Target, an HPt domain-containing protein from Acidobacteriaceae: MTPKDAPEINALLMSLWERGLPQVRERLEVLDRAATAAASGKLTEDLQAEALEITHKFAGSLGMFGYTEGTEVAQQLEQVLENPTLERSSKVAGLVVQLRRALQLE

Starting design, a 73-residue minibinder: MSDLEEELVELAELFIRITGDEEAAIRFLRQFLTNFLDLDVSDDGGESDPDYEHIDRLIYSIIDRVKRRNANQ

The site lay on the target's helices, where nonpolar residues such as Ile9, Leu13, Leu16, Trp17, Met64 and Phe65 sat alongside the charged Glu8, Arg19, Arg27 and Lys57. The binder met it with its first two helices. All structures and changes in binding described here were computed, not measured. Each variant was made from the working design, the best so far, and compared with it.

For this binder, Leu4Asp with Phe36Gln was predicted to hinder binding severely. Leu4, in the first helix, had rested against the target's Arg19, while Phe36, in the second, had packed on the target's Trp17, Gly20, Val24, Ser61 and Phe65. The variant could not be placed reliably on the target. Polar side chains probably suited these packing roles poorly, though neither mutation could be blamed alone.

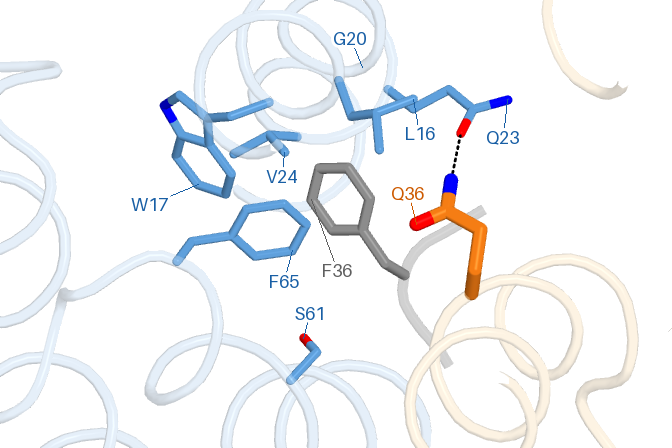
Phe36Gln near the target's Trp17, Val24 and Phe65, with the old side chain gray, the new one orange and target residues blue. Throughout, dashed lines are the polar contacts of just the one model drawn; the discussion ignores those that don't recur across predictions.

Under Gln31Met and Phe36Met, predicted affinity hardly moved. Position 31 still touched the target's Met64. Met36 held on to the target's Trp17 and Phe65 but gave up the ring's other contacts, and the binder's Asp38 gained a hydrogen bond to the target's Gln23. A flexible nonpolar chain seemed a passable substitute for the ring, and the working design was unchanged.

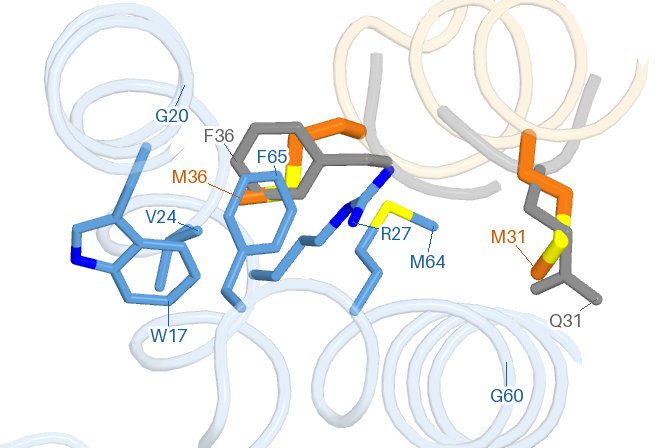
Phe36Met and Gln31Met, with the target's Trp17, Met64 and Phe65.

Were the binder to carry Glu7Asp and Asn35Gln, its affinity was expected to hold steady. The shorter Asp7 kept the salt bridge to the target's Arg19 but lost a hydrogen bond to its Ser15. Gln35 only grazed the target, giving up a backbone hydrogen bond with Arg27. New contacts from the binder's Glu10 and Gln31 may have offset these losses. Neither mutation was kept.

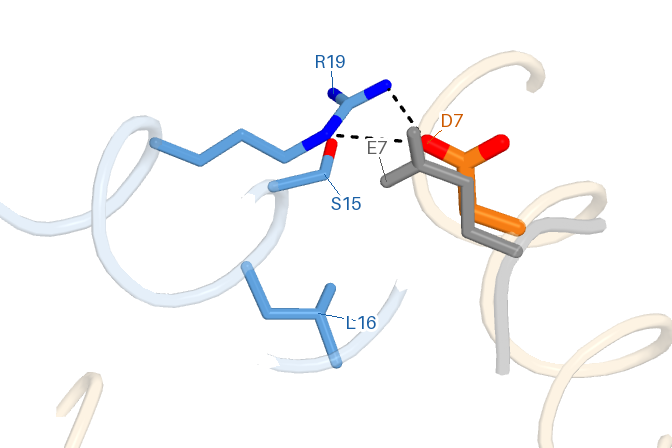
Glu7Asp beside the target's Ser15, Leu16 and Arg19.

The model suggested that Asn35Ala with Asp40Met left affinity higher than before. Ala35 traded the backbone hydrogen bond for packing on the target's Ser61 and Met64. Asp40 had made no lasting contact, whereas Met40 reached the target's Gly20 and Gln23. The pose also shifted, so that the binder's Phe36 left Trp17, Gly20 and Val24 and met the target's Leu16. Replacing two polar residues probably let the second helix settle better on this largely nonpolar surface. The pair entered the working design together.

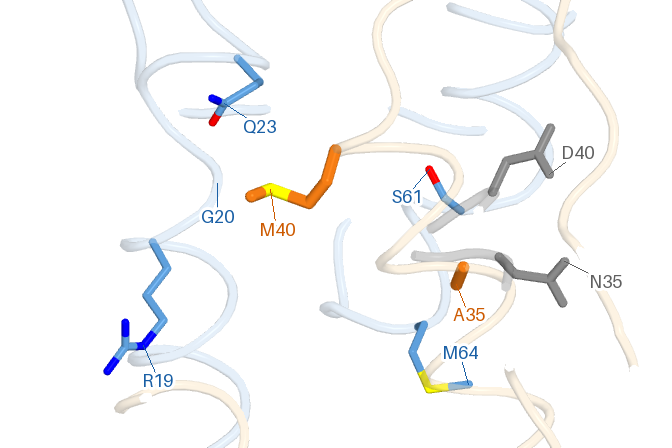
Asn35Ala and Asp40Met with the target's Gly20, Gln23, Ser61 and Met64, the old binder laid onto the new pose.

On a first look, Phe15Lys seemed to hurt predicted binding. The ring, in the first helix, had covered the target's Pro3 and Ile9. Lysine merely brushed Ile9, and the binder's Thr19 lost Pro3 as well. A flexible, charged chain was presumably a poor cover for this hydrophobic patch.

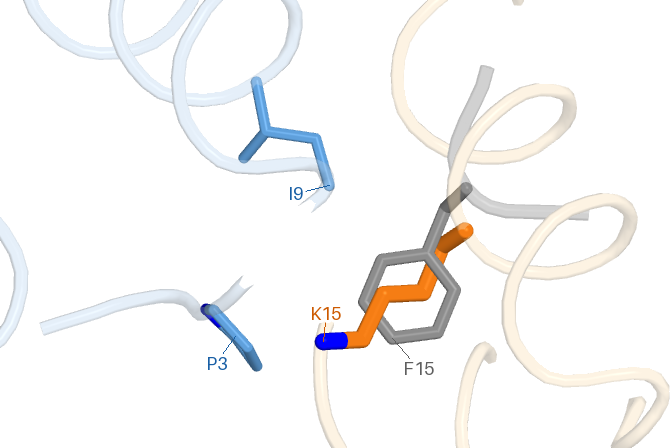
Phe15Lys beside the target's Pro3 and Ile9.

For this binder, Ala35Leu with Leu39Glu hindered binding in the prediction. Leu35 exchanged the target's Met64 for Gly60 while keeping Ser61. In the working design, Leu39 of the second helix lay against the target's Trp17, Phe58, Ser61 and Phe65; glutamate abandoned these for a salt bridge with Arg27. The ion pair apparently did not repay the lost packing, although the larger residue at 35 may also have contributed.

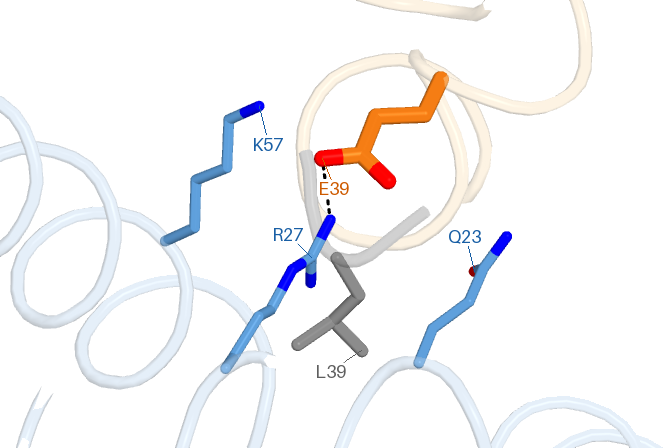
Leu39Glu with the target's Gln23, Arg27 and Lys57, the old binder laid onto the new pose.

Under Leu11Val and Asp43Arg, computed affinity moved downward. Leu11 had spanned the target's Ile9, Leu12 and Leu13, but the shorter valine reached only Leu12. Position 43, in a binder loop, scarcely met the target with either side chain, so the lost reach at 11 was the likelier cause.

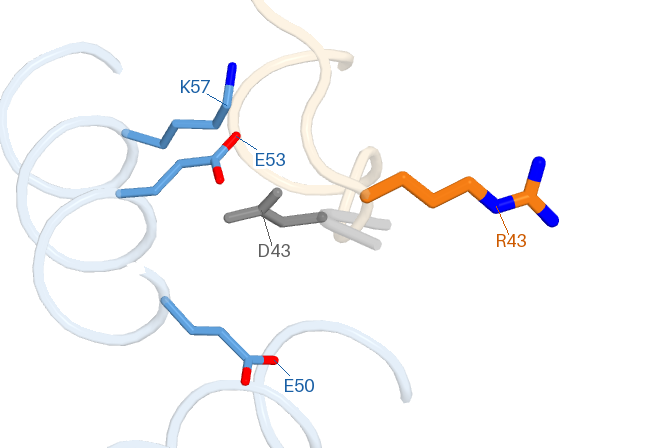
Asp43Arg near the target's Glu50, Glu53 and Lys57.

With Leu14Ala in the binder, affinity was predicted to rise. Leucine had touched the target's Glu8, Ile9 and Leu12, and alanine kept only Glu8. However, the binder's Arg17 now formed a salt bridge with Glu8, and its Phe28 reached the target's Leu13. Removing bulk may have let the first helix sit more favorably, even though the binder's Glu13 came near the like-charged Glu8. Ala14 joined the working design.

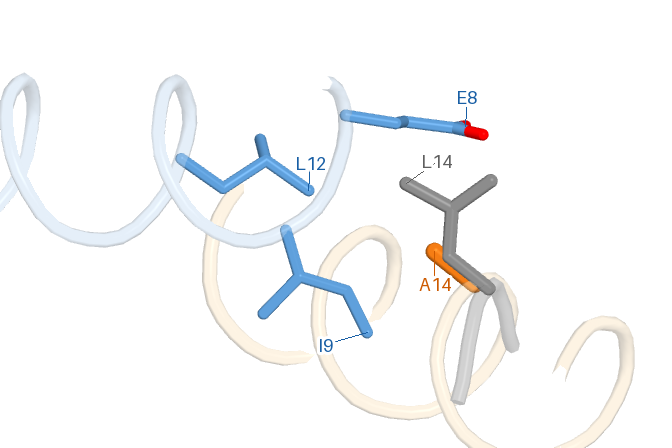
Leu14Ala facing the target's Glu8, Ile9 and Leu12.

The model suggested that Arg17Gly with Ser42Tyr left affinity lower than before. Glycine removed the salt bridge to the target's Glu8, and it also tends to destabilize helices. Tyr42, in the binder's loop, packed on the target's Arg27 where serine had made no stable contact, but this was evidently not enough to compensate.

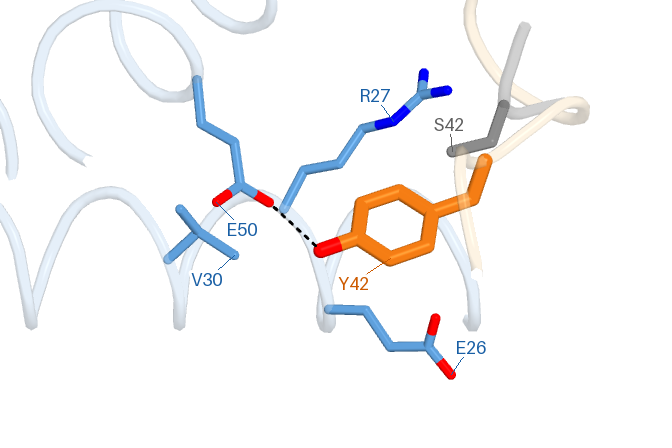
Ser42Tyr near the target's Glu26, Arg27 and Val30.

At first sight, Glu7Tyr appeared to hurt modelled binding badly. Tyrosine still lay against the target's Ser15, Leu16 and Arg19, but without glutamate's hydrogen bond and salt bridge. The binder's Leu4 also lost its hold on Arg19. The rigid ring may have been too bulky here, disturbing its neighbor while supplying nothing to pair with the arginine's charge.

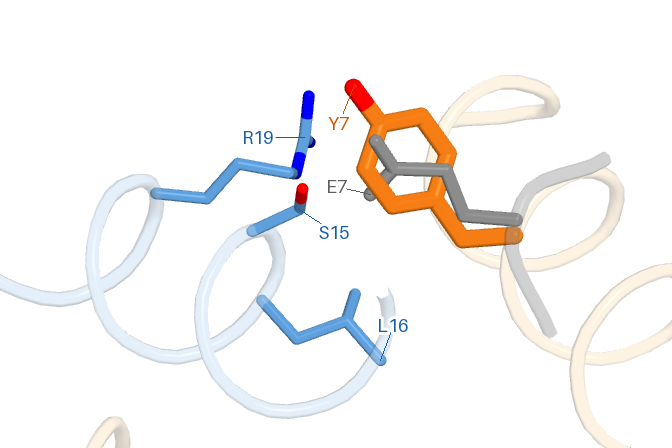
Glu7Tyr against the target's Ser15, Leu16 and Arg19.

For this binder, Leu11Tyr with Ala14Tyr was computed to be a major hindrance to binding. Leu11 had packed on the target's Leu12 and Leu13, and Ala14 on its Glu8. With both replaced, no dependable pose emerged. Two large rings on the same face of the helix probably crowded the interface, consistent with the earlier benefit of shrinking position 14.

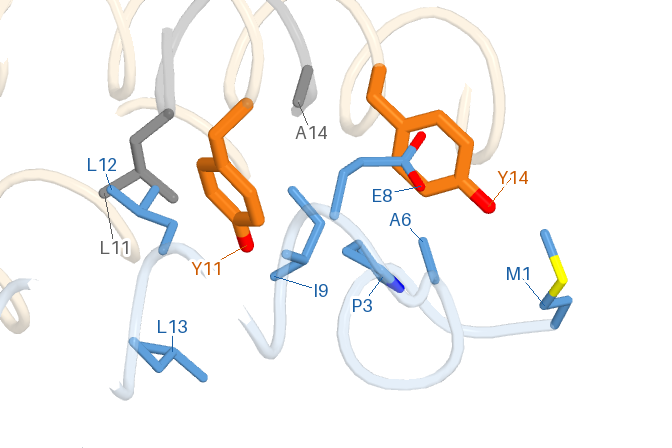
Leu11Tyr and Ala14Tyr near the target's Glu8, Ile9, Leu12 and Leu13.

Under Arg17Met, predicted affinity dropped steeply. Methionine, long but uncharged, could not replace the salt bridge to the target's Glu8 and found no other lasting contact. The binder's Ala14 and Phe28 also lost Glu8 and Leu13, respectively. Since methionine suits helices well, this single mutation pointed to the charge of Arg17 as the valuable feature.

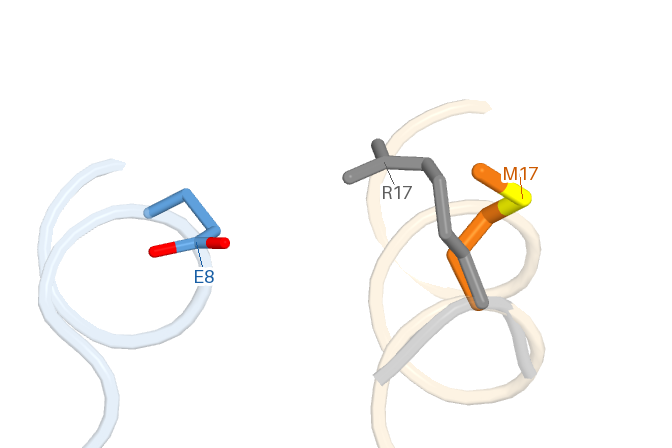
Arg17Met opposite the target's Glu8.

Were the binder to carry Glu7Ala and Phe32Tyr, its affinity was expected to fall sharply. Ala7 kept the target's Leu16 but lost Ser15 and Arg19, and the binder's Leu4 again left Arg19. Tyr32 retained phenylalanine's partners on the target, Leu13, Leu16, Met64 and Phe65, but brought a hydroxyl into nonpolar surroundings. Either the short side chain or the poorly accommodated hydroxyl could have been responsible.

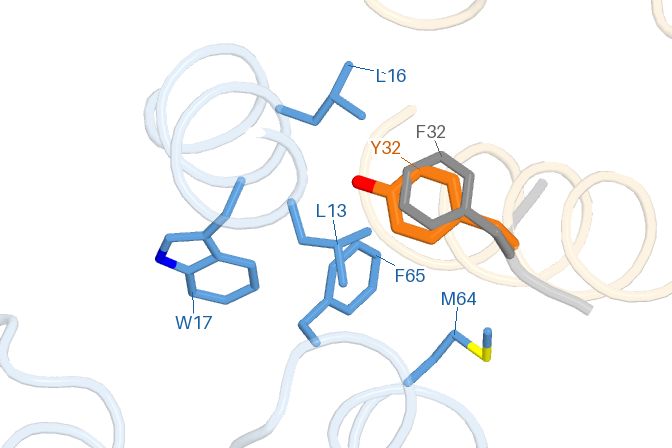
Phe32Tyr among the target's Leu13, Leu16, Met64 and Phe65.

The model suggested that Glu10Thr with Leu39His lowered affinity. Position 10 packed on the target's Leu12 both before and after. His39, in contrast, touched the target's Lys57 and Ser61, leaving Trp17, Phe58 and Phe65 and losing the backbone hydrogen bond with Arg27. As with glutamate, a polar group seemed ill suited to these aromatic neighbors.

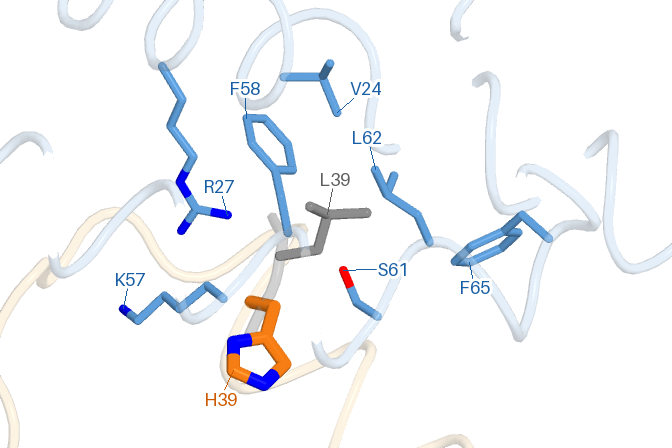
Leu39His near the target's Lys57, Phe58, Ser61 and Phe65.

On a brief assessment, Asp43Glu looked neutral for predicted binding. Aspartate had only skimmed the target's Lys57, and the longer glutamate approached the like-charged Glu50 at no evident cost. This loop position seemed peripheral, and the working design kept Asp43.

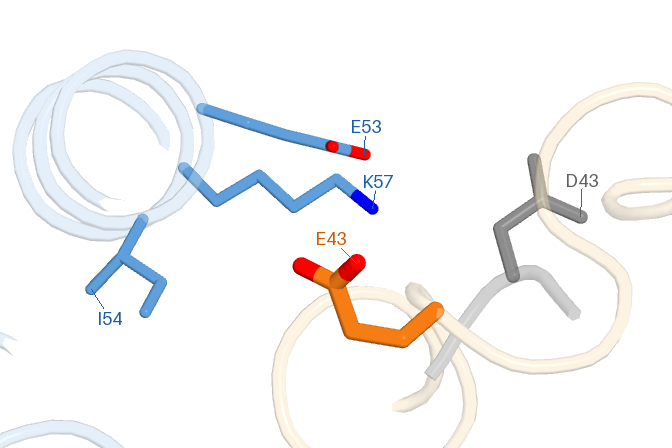
Asp43Glu near the target's Glu53, Ile54 and Lys57.

For this binder, Phe32Gly was predicted to hinder binding greatly. The ring had bridged the target's Leu13, Leu16, Met64 and Phe65, whereas glycine made only a glancing contact with Met64. The mutation presumably left a cavity in the middle of the interface, and may have loosened the second helix too.

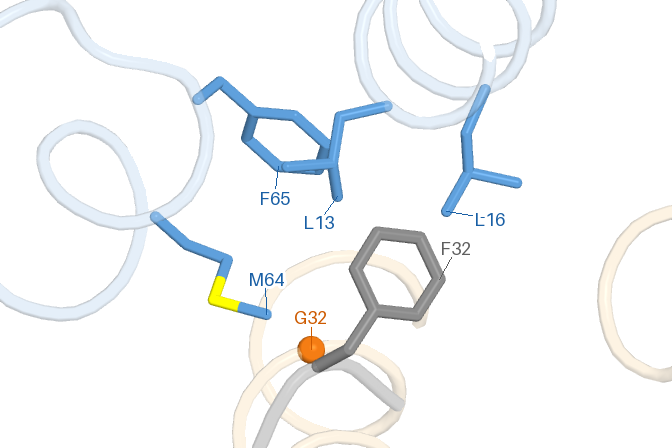
Phe32Gly with the target's Leu13, Leu16, Met64 and Phe65.

Under Leu39Val, modelled affinity declined. Valine preserved the backbone hydrogen bond with the target's Arg27 but none of leucine's packing on Trp17, Phe58, Ser61 and Phe65. Nonpolar character alone was therefore insufficient, and the position apparently needed leucine's reach as well.

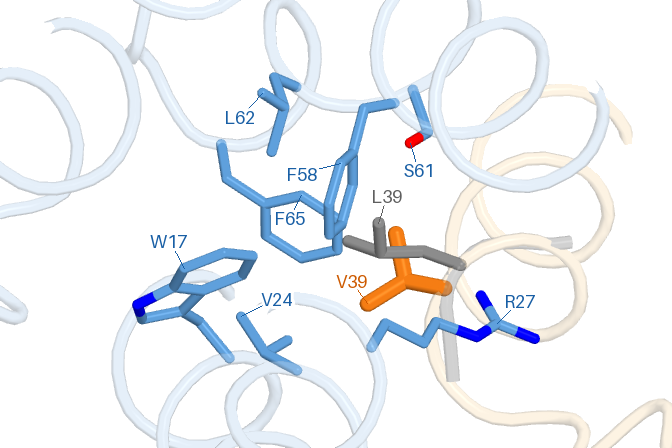
Leu39Val near the target's Trp17, Arg27, Phe58 and Phe65.

With Leu4Ile and Glu7Leu in the binder, affinity was expected to rise. Ile4 stayed against the target's Arg19, and Leu7 packed on its Ser15, Leu16 and Arg19. Glutamate's polar bonds were gone, but the binder's Asp3 took over the salt bridge to Arg19. Unlike the variants bearing Tyr7 or Ala7, this one kept both the position 4 contact and a charged partner for the arginine, which may explain the difference. Both mutations were retained, with their separate contributions unresolved.

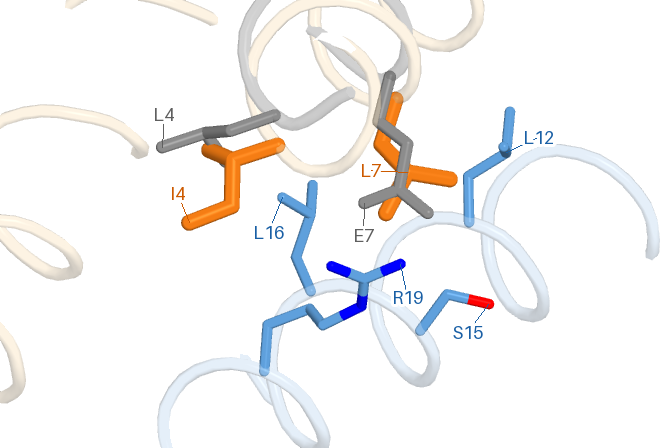
Glu7Leu and Leu4Ile with the target's Ser15, Leu16 and Arg19.

This last variant was the best design, combining Leu4Ile, Glu7Leu, Leu14Ala, Asn35Ala and Asp40Met. Its interface was modelled with confidence, and it was predicted to bind far better than the starting design.

Final design: MSDIEELLVELAEAFIRITGDEEAAIRFLRQFLTAFLDLMVSDDGGESDPDYEHIDRLIYSIIDRVKRRNANQ

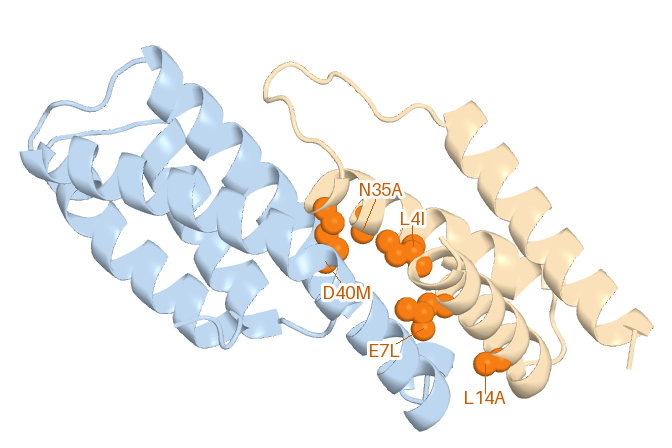
The final complex, with the target pale blue, the binder pale orange and the side chains that differ from the start as orange spheres.

The predictions favored a hydrophobic center on the binder: Phe32 against the target's Leu13, Leu16, Met64 and Phe65, Phe15 over Pro3 and Ile9, and probably leucine at 11 on Leu12 and Leu13. Leu39 and Met40 extended this surface, in the final pose covering the target's Phe58 and Ser61, and its Trp17, Gly20, Val24 and Phe65, respectively. Alanine was preferred at 14 and, alongside Met40, at 35, while Ile4 and Leu7 worked as a pair. At the edges, the predictions favored opposite charges, with the binder's Arg17 meeting the target's Glu8 and an acidic residue meeting its Arg19. They disfavored polar or shortened side chains in the hydrophobic center, tyrosine at 7 or at 11 and 14 together, and loss of the positive charge at 17.